The target was the extracellular matrix regulator RemB from Bacillaceae, or possibly one domain of it.

Target sequence: MLIDIGEGIIIRKCDMIFILDKQVYQSSFVYNQHDRELNDILKQTKSVVITNNGVYYSALAPQTIKKRAYGL

Starting antibody Fv, with each chain numbered sequentially: VH: QVQLVQSGPEVKKPGASVKVSCKASGYTFTKHDISWVRQAPGQGLEWLGWIYPGSGGTNYAQKFQGRVTMTTDTSTSTASMELRSLRSDDTAVYYCARFPNLRDLEPGVSEESRKYPWGQGTLVTVSS VL: DIQMTQSPVSLSASVGDRVTITCRASQSIRIFLNWYQQKPGRAPKLLIYYVFFLETGGPSRFSGRGSETEFSLTISSLQPEDFATYYCQQSAGQPVTFGQGTKLEIK

Predicted starting complex, target first:
């Protein structure tokens, strides 16, 4: 099953590990507030999607992605 | 290939300062944090802070705030940690290390960005 | 500070055994948990990061599980070179903190 997470990014459901709300990510210590490139990416981001194949930034809210992945 | 190589052991008296250096090679130095961690003899691991060489931005553990200064020299790819007002309980092996970051997992990121070496360690002994 | 509590503090096992080491966080750390191996006189070496990701070139007999506050490291078939102390480490909150360690001895 393939999931469209916006911006032309398509991932497989079986590759999804975790979905972080952007604000949860930004409050965590792993977030590097000094990384200007990351901060520019995050301006349009609502979700950080962690997969077996990589980390992706999505303008879709975590709940929207979960509905697409799990049909809720 | 991706390496962190530290300066040699130090012997200091209480009240002195110590500066430990850490030379990085095999990756883009300005793109990755350097953390400092210490381990007292026979003890566990204690984090002191990190520095981002791309901006010089730092985050120190509150326990060390006011006593620690971390710096980088991007022309030599070298990170340094200075600990001031040394006490006998500062006796430890001090490590520099790269910690995992979610950005390292972004598509197109090079394989060396997903390497997380530790330096070999620098013994700092504080005694009268 | 987020406290990381490992269990057991030490254990002995035979080559070929399945071994599980646990790590508990005093509050949710999501998946921001790493596992390190340290041999005597050596620097720690990253094994697994963010619960699930094996460090490049690491042995596939190591695996991680968990989320939020409860985590485990499993060695599916213990090898003689796995004699070491193992540490969990969280990077969700400041300061970064480590578990107290689990010493694994091979019988």
């Amino acid at each position: 099953m393939l999931i469209d997470i916006g911006e032309g990014i398509i991932i497989r459901k079986c590759d999804m590990i975790f979905i972080l709300d952007k604000q949860v990510y930004q409050s965590s210590f792993v977030y590097n507030q000094h990384d200007r490139e990351l901060n520019d990416i995050l301006k349009q981001t609502k979700s950080v999607v962690i997969t077996n194949n990589g980390v992706y930034y999505s303008a879709l809210a975590p709940q929207t992605i979960k509905k697409r992945a799990y049909g809720l | 290939q991706v390496q962190l190589v530290q300066s040699g052991p130090e012997v200091k008296k209480p009240g002195a300062s110590v500066k430990v250096s850490c030379k990085a090679s095999g990756y883009t130095f300005t793109k990755h944090d350097i953390s400092w961690v210490r381990q007292a003899p026979g003890q566990g691991l204690e984090w002191l802070g990190w520095i981002y060489p791309g901006s010089g931005g730092t985050n120190y553990a509150q326990k060390f705030q006011g006593r620690v200064t971390m710096t980088t020299d991007t022309s030599t790819s070298t990170a340094s940690m200075e600990l001031r007002s040394l006490r006998s309980d500062d006796t430890a092996v001090y490590y520099c290390a790269r910690f995992p970051n979610l950005r390292d997992l972004e598509p197109g990121v090079s394989e060396e960005s997903r390497k997380y070496p530790w330096g070999q360690g620098t013994l700092v002994t504080v005694s009268s | 500070d987020i406290q990381m509590t490992q269990s057991p503090v030490s254990l002995s096992a035979s080559v070929g055994d399945r071994v599980t080491i646990t790590c508990r966080a005093s509050q949710s750390i999501r998946i921001f948990l790493n596992w390190y191996q340290q041999k005597p006189g050596r620097a720690p070496k990253l094994l697994i990061y963010y619960v699930f990701f094996l460090e490049t070139g690491g042995p596939s007999r190591f695996s991680g599980r968990g989320s939020e506050t409860e985590f485990s490291l499993t060695i599916s078939s213990l090898q003689p070179e796995d004699f070491a102390t193992y540490y969990c480490q969280q990077s969700a909150g400041q300061p970064v903190t480590f578990g107290q360690g689990t010493k694994l001895e091979i019988k």

All structures and binding effects described here were predicted by computation, not measured in a laboratory.

## Step 1: H:Leu105Pro/L:Ser91Thr

In the binder's heavy chain (H:), H:Leu105 lay against target Val55, hydrogen-bonded backbone to backbone. In its light chain (L:), L:Ser91 was similarly bonded to target Val30. The variant's predicted grip was far looser, and no reliable pose emerged. Proline lacks an amide hydrogen and may have disrupted backbone pairing, although the threonine could have contributed. The starting design remained the current lead.

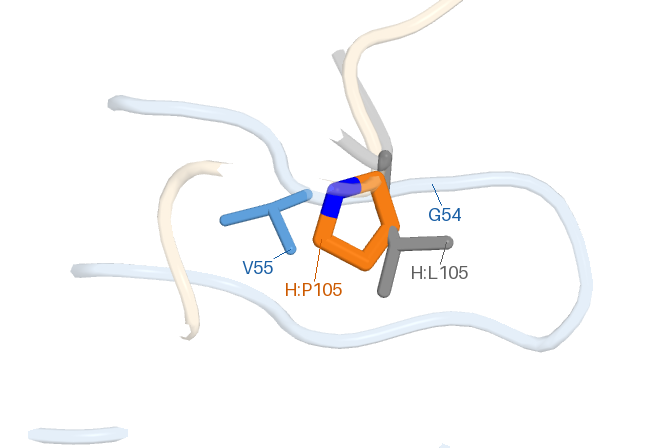
H:Leu105Pro beside target Gly54 and Val55, with the old side chain gray, the new one orange and target residues blue. The close-ups each come from a single predicted structure, whose polar contacts are dashed; the description keeps to bonds found in a majority of the models.

## Step 2: H:Pro100Phe

H:Pro100, in the CDR-H3 loop, had no lasting contact with the target. In this binder, phenylalanine sharply reduced predicted binding, and the complex could not be modelled with confidence. The rigid proline may have held the loop in shape.

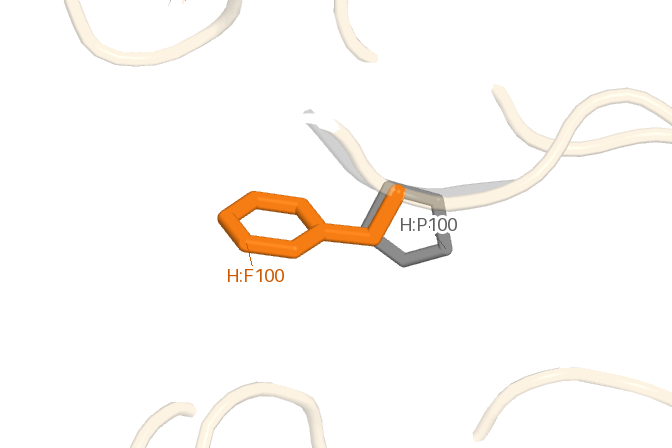
H:Pro100Phe, with no target residue near enough to draw.

## Step 3: L:Val51Thr/L:Gly93Val

L:Val51 in CDR-L2 made no consistent contact, and L:Gly93 in CDR-L3 grazed target Phe29. Against the starting design, the pair was predicted to be better and became the current lead. Neither position gained contacts, and H:Asn59 lost its packing against target Phe29, so the contacts did not explain the gain.

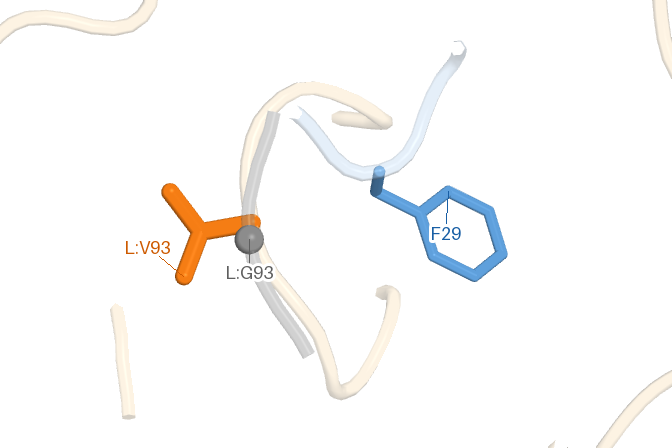
L:Gly93Val beside target Phe29.

## Step 4: L:Ile31Val/L:Phe32Tyr

In CDR-L1, L:Ile31 touched target Phe18 and Ile50, while L:Phe32 covered target Leu20 and Val30. The variant's modelled grip was much looser, and it was dropped. The valine lost target Ile50, and the tyrosine exchanged target Leu20 for Ser28. A shorter side chain and an added hydroxyl probably fitted this hydrophobic patch less well, though their effects were not separated.

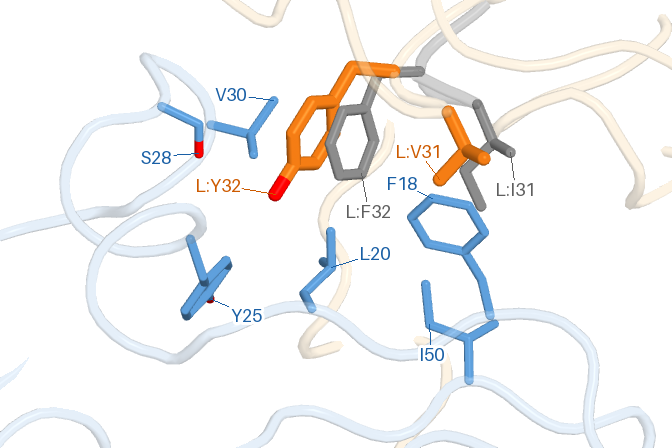
L:Ile31Val/L:Phe32Tyr among target Phe18, Leu20, Ser28, Val30 and Ile50.

## Step 5: H:Leu102Ile/L:Ser91Asp

H:Leu102 in CDR-H3 rested on target Tyr25 and Ile50, and L:Ser91 now leaned on target Phe29. The substitutions reduced predicted binding and were not kept. The isoleucine traded target Ile50 for Val55, the aspartate touched target Phe29 and Val30, and L:Gln94 lost target Phe29. Either the altered branching or a charge beside nonpolar residues could have been responsible.

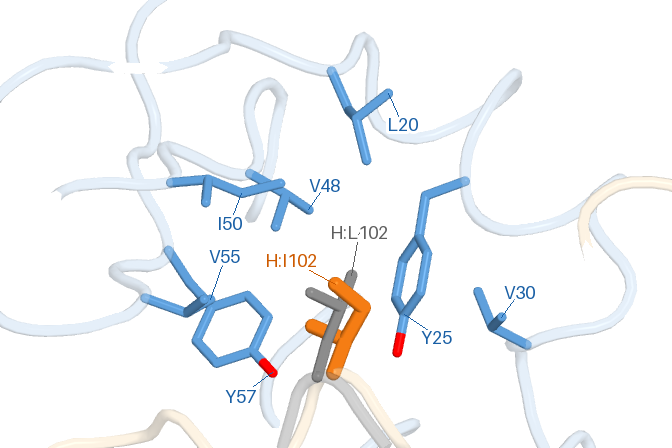
H:Leu102Ile near target Tyr25, Ile50 and Val55.

## Step 6: H:Asp33Thr/H:Val109Ser

Neither H:Asp33 in CDR-H1 nor H:Val109 in CDR-H3 touched the target consistently. Compared with the current lead, the variant was computed to be better and replaced it. The threonine only brushed target Asn32, and the serine still had no steady partner. Removing a charge near the interface may have helped, but the contacts gave no clear reason.

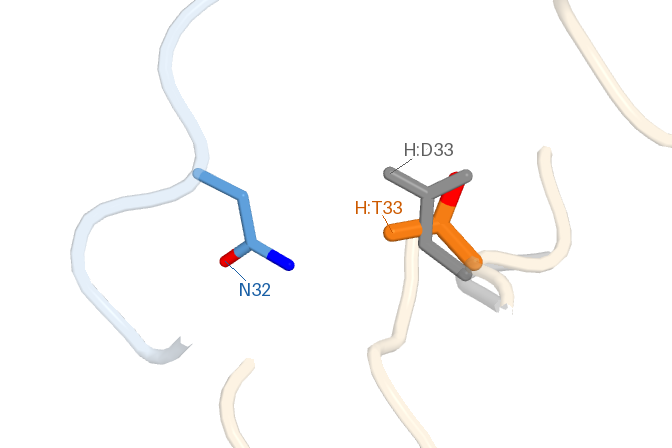
H:Asp33Thr beside target Asn32.

## Step 7: L:Phe32Leu/L:Val96Tyr

L:Phe32 lay over target Leu20 and Val30, and L:Val96 in CDR-L3 met target Phe29. The predicted grip loosened greatly, and the lead stood. The tyrosine kept target Phe29, but the leucine lost target Leu20. Contacts gained elsewhere, including L:Arg30 with target Leu20, did not compensate. The smaller leucine may have left a gap, or the larger tyrosine may have crowded its site.

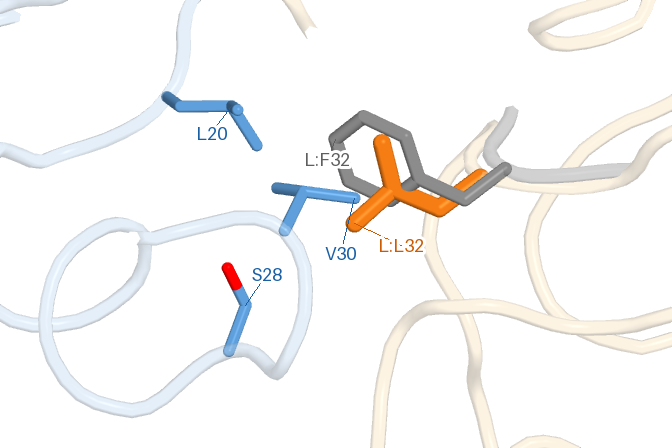
L:Phe32Leu near target Leu20, Ser28 and Val30.

## Step 8: H:Glu106Tyr/L:Tyr50Ile

H:Glu106 in CDR-H3 lay against target Tyr57 and hydrogen-bonded to it, while L:Tyr50 in CDR-L2 touched target Val30. Together the substitutions strongly reduced computed binding and were discarded. The new tyrosine kept the packing without the hydrogen bond, and the isoleucine had no steady contact. Either loss could have mattered.

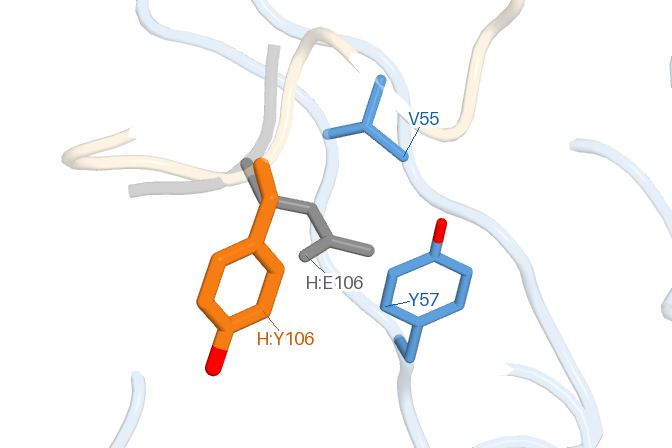
H:Glu106Tyr beside target Val55 and Tyr57.

## Step 9: H:Asn101Trp/H:Leu102Tyr

In CDR-H3, H:Asn101 skimmed target Val30, and H:Leu102 sat against target Tyr25 and Ile50. Relative to the current lead, the pair was predicted to be far worse and was set aside. No dependable pose was found, perhaps because adjacent bulky rings overfilled the available space.

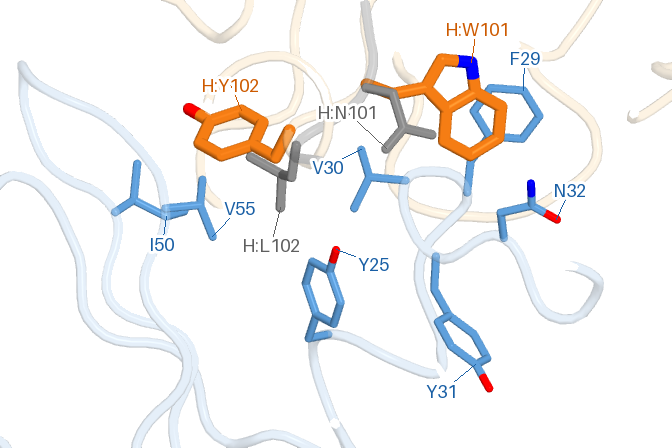
H:Asn101Trp/H:Leu102Tyr near target Tyr25, Phe29, Val30 and Ile50.

## Step 10: L:Val93Ile

L:Val93, acquired in step 3, made only glancing contact with target Phe29. The variant's predicted grip was about as tight as before, so valine stayed. Isoleucine touched the ring just as lightly, suggesting that its extra carbon found little to bury.

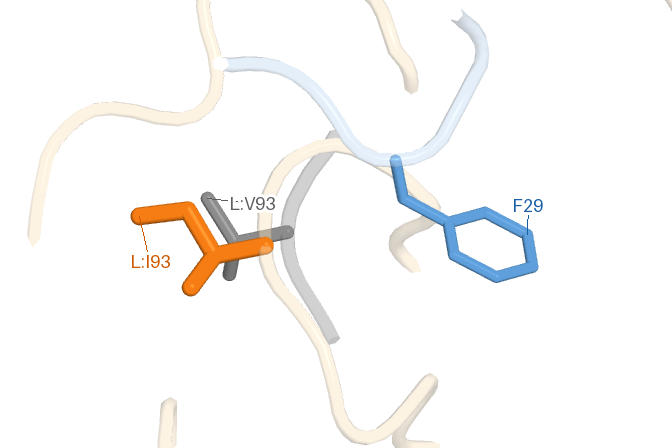
L:Val93Ile beside target Phe29.

## Step 11: H:Arg103Lys/L:Val93Ile

H:Arg103 in CDR-H3 formed salt bridges with target Asp35 and Glu37 and lay along target Asp35 and Leu38. L:Val93 grazed target Phe29. The pair greatly reduced predicted binding and was rejected. Lysine kept the salt bridges, but its packing shifted from target Asp35 to Glu37. Because L:Val93Ile alone had been neutral, lysine was the likely cause. Positive charge apparently did not suffice without arginine's broad, flat guanidinium group.

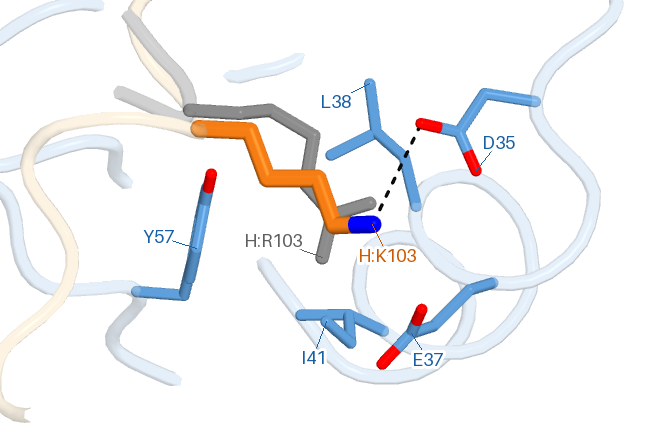
H:Arg103Lys near target Asp35, Glu37 and Leu38.

## Step 12: H:Glu106Lys/L:Tyr50Pro

H:Glu106 was hydrogen-bonded to target Tyr57, and L:Tyr50 rested on target Val30. Against the current lead, the variant was computed to be much worse and was dropped. The lysine touched target Tyr57 without bonding to it, and the proline made no lasting contact. Packing was also lost elsewhere, including H:Leu102 against target Ile50. These losses probably outweighed a new salt bridge between H:Lys31 and target Glu37.

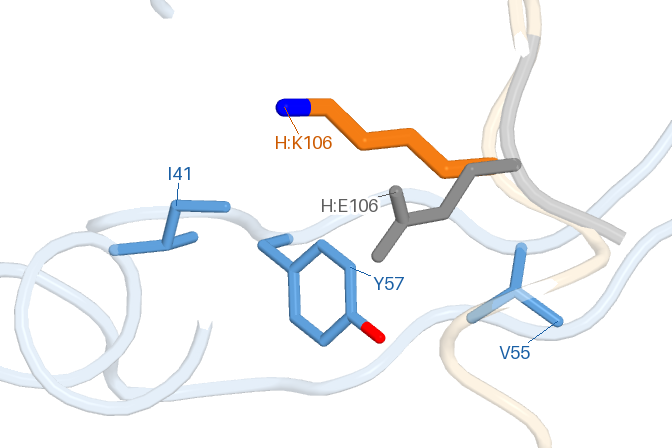
H:Glu106Lys near target Ile41, Val55 and Tyr57.

## Step 13: H:Leu105Ile/L:Ile31Leu

H:Leu105 held target Val55 through packing and backbone pairing, and L:Ile31 touched target Phe18. The modelled grip was looser, so the lead was unchanged. Those contacts all survived, and L:Leu31 also reached target Ile50, leaving the decline unexplained.

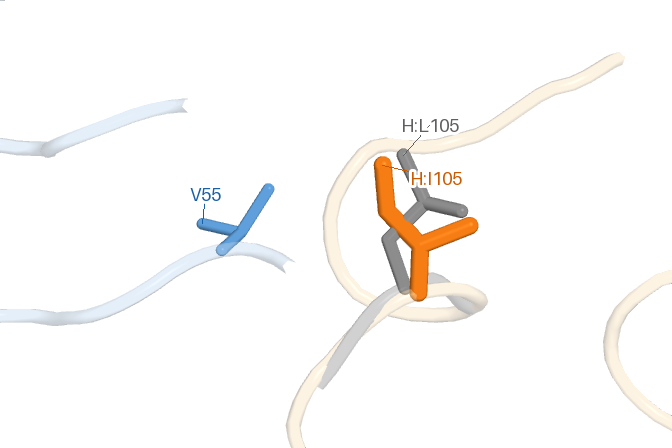
H:Leu105Ile beside target Val55.

## Step 14: H:Glu106Lys

H:Glu106, the hydrogen-bond partner of target Tyr57, was now replaced alone. In this binder, lysine sharply reduced predicted binding and was not retained. It left target Tyr57 for a salt bridge with target Glu37, while H:Arg103 lost its packing against target Asp35. Every variant at this position had lost the hydrogen bond, suggesting that it was worth more than packing alone or a new charge pair.

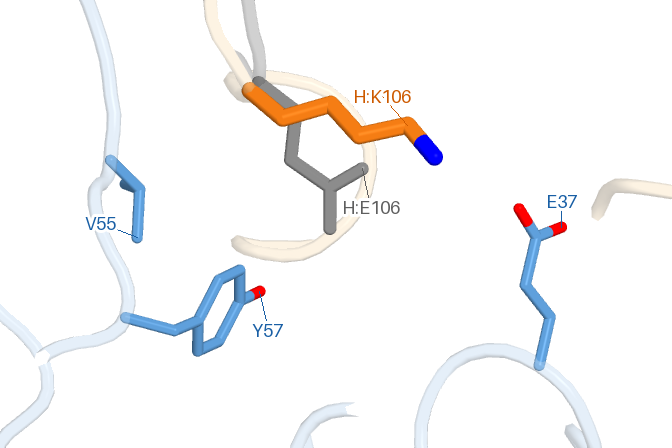
H:Glu106Lys near target Glu37, Val55 and Tyr57.

## Step 15: L:Arg30Tyr

L:Arg30 in CDR-L1 lay against target Phe18. The variant was predicted to be roughly equivalent to the current lead, which kept its arginine. Tyrosine preserved that contact and added target Val24. Either side chain seemed able to supply enough surface for packing.

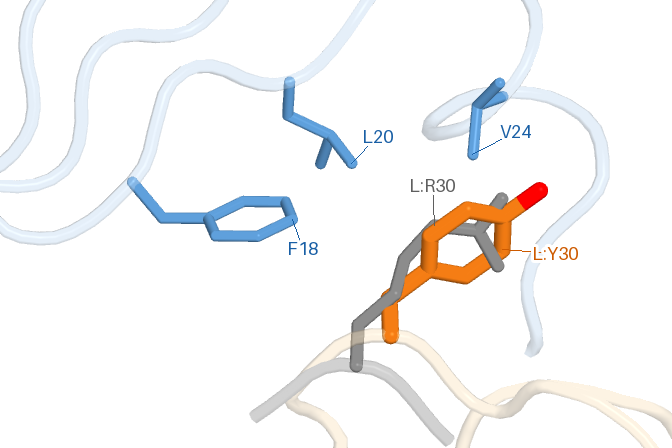
L:Arg30Tyr near target Phe18, Leu20 and Val24.

## Step 16: H:Arg103Asp/L:Ser91Val

H:Arg103 paired with target Asp35 and Glu37, and L:Ser91 touched target Phe29. The variant's expected grip was far looser, and it was discarded with its pose uncertain. Aspartate would probably be repelled by the acidic patch, although the valine's share was unknown.

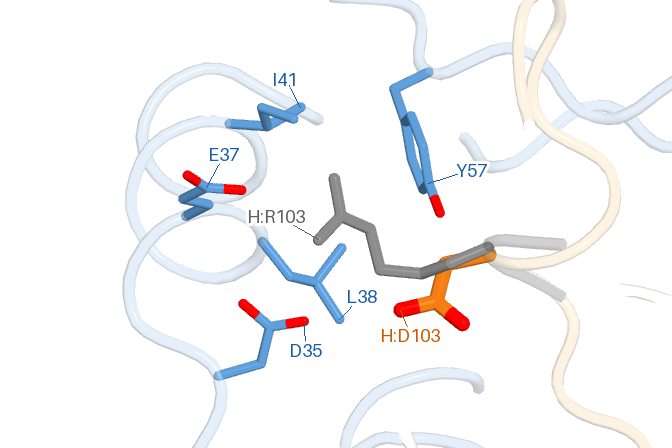
H:Arg103Asp near target Asp35, Glu37 and Leu38.

## Step 17: H:Asn101Arg

H:Asn101 scarcely reached target Val30. Arginine boosted predicted binding, and the variant became the current lead. The new residue hydrogen-bonded to the backbone of target Phe29 and Tyr31 and lay along target Phe29 and Val30. In addition, H:Leu102 gained backbone pairing with target Val30, and H:Trp50 met target Gln33. A long, flexible hydrogen-bond donor probably reached backbone groups that asparagine could not, without the rigid bulk of the tryptophan in step 9.

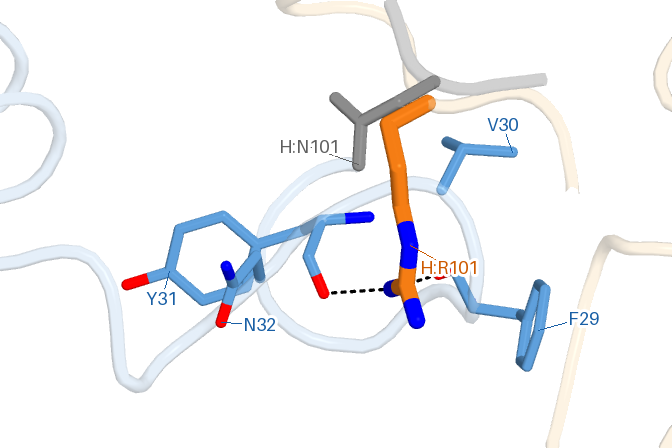
H:Asn101Arg beside target Phe29, Val30, Tyr31 and Asn32.

## The resulting design

The best design overall carried H:Asp33Thr/H:Asn101Arg/H:Val109Ser/L:Val51Thr/L:Gly93Val. It was predicted to bind far better than the starting antibody, with a confidently modelled interface.

Final sequence: VH: QVQLVQSGPEVKKPGASVKVSCKASGYTFTKHTISWVRQAPGQGLEWLGWIYPGSGGTNYAQKFQGRVTMTTDTSTSTASMELRSLRSDDTAVYYCARFPRLRDLEPGSSEESRKYPWGQGTLVTVSS VL: DIQMTQSPVSLSASVGDRVTITCRASQSIRIFLNWYQQKPGRAPKLLIYYTFFLETGGPSRFSGRGSETEFSLTISSLQPEDFATYYCQQSAVQPVTFGQGTKLEIK

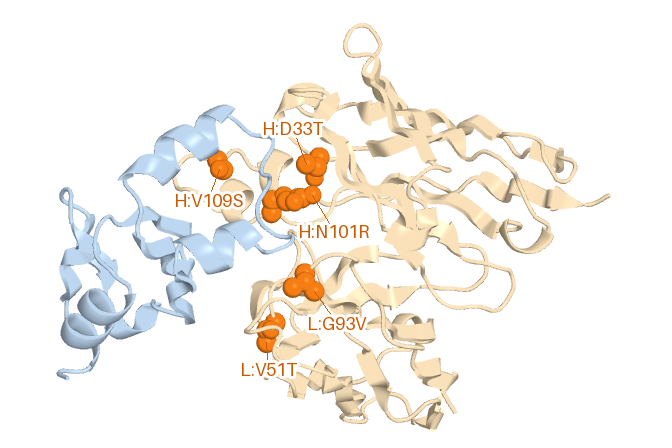
The final complex, with the target pale blue, the binder pale orange and the substituted side chains as orange spheres.

## What the predictions favored

CDR-H3 carried much of the modelled interface. The predictions favored H:Arg101 for the backbone of the target's Phe29 to Tyr31 loop, H:Arg103 for target Asp35 and Glu37, and H:Glu106 for hydrogen bonding to target Tyr57. H:Leu102 and H:Leu105 supplied nonpolar packing and backbone pairing, while H:Pro100 probably supported the loop's shape.

Around this loop, the favored design met hydrophobic target residues with aromatic and aliphatic side chains. H:Trp47, H:Trp50, H:Phe99 and L:Val96 surrounded target Phe29. L:Ile31, L:Phe32, L:Tyr50, L:Phe52 and L:Phe53 together covered target Ile17, Phe18, Leu20, Val30 and Ile50. There was some latitude for L:Arg30Tyr and L:Val93Ile.

The predictions argued most clearly against H:Pro100Phe, H:Glu106Lys and replacing H:Arg103, even with lysine. They also disfavored the substitutions tried at H:Leu102, H:Leu105, L:Ile31, L:Phe32, L:Tyr50, L:Ser91 and L:Val96, along with H:Asn101Trp, although these were tested only in pairs and their individual costs remained uncertain.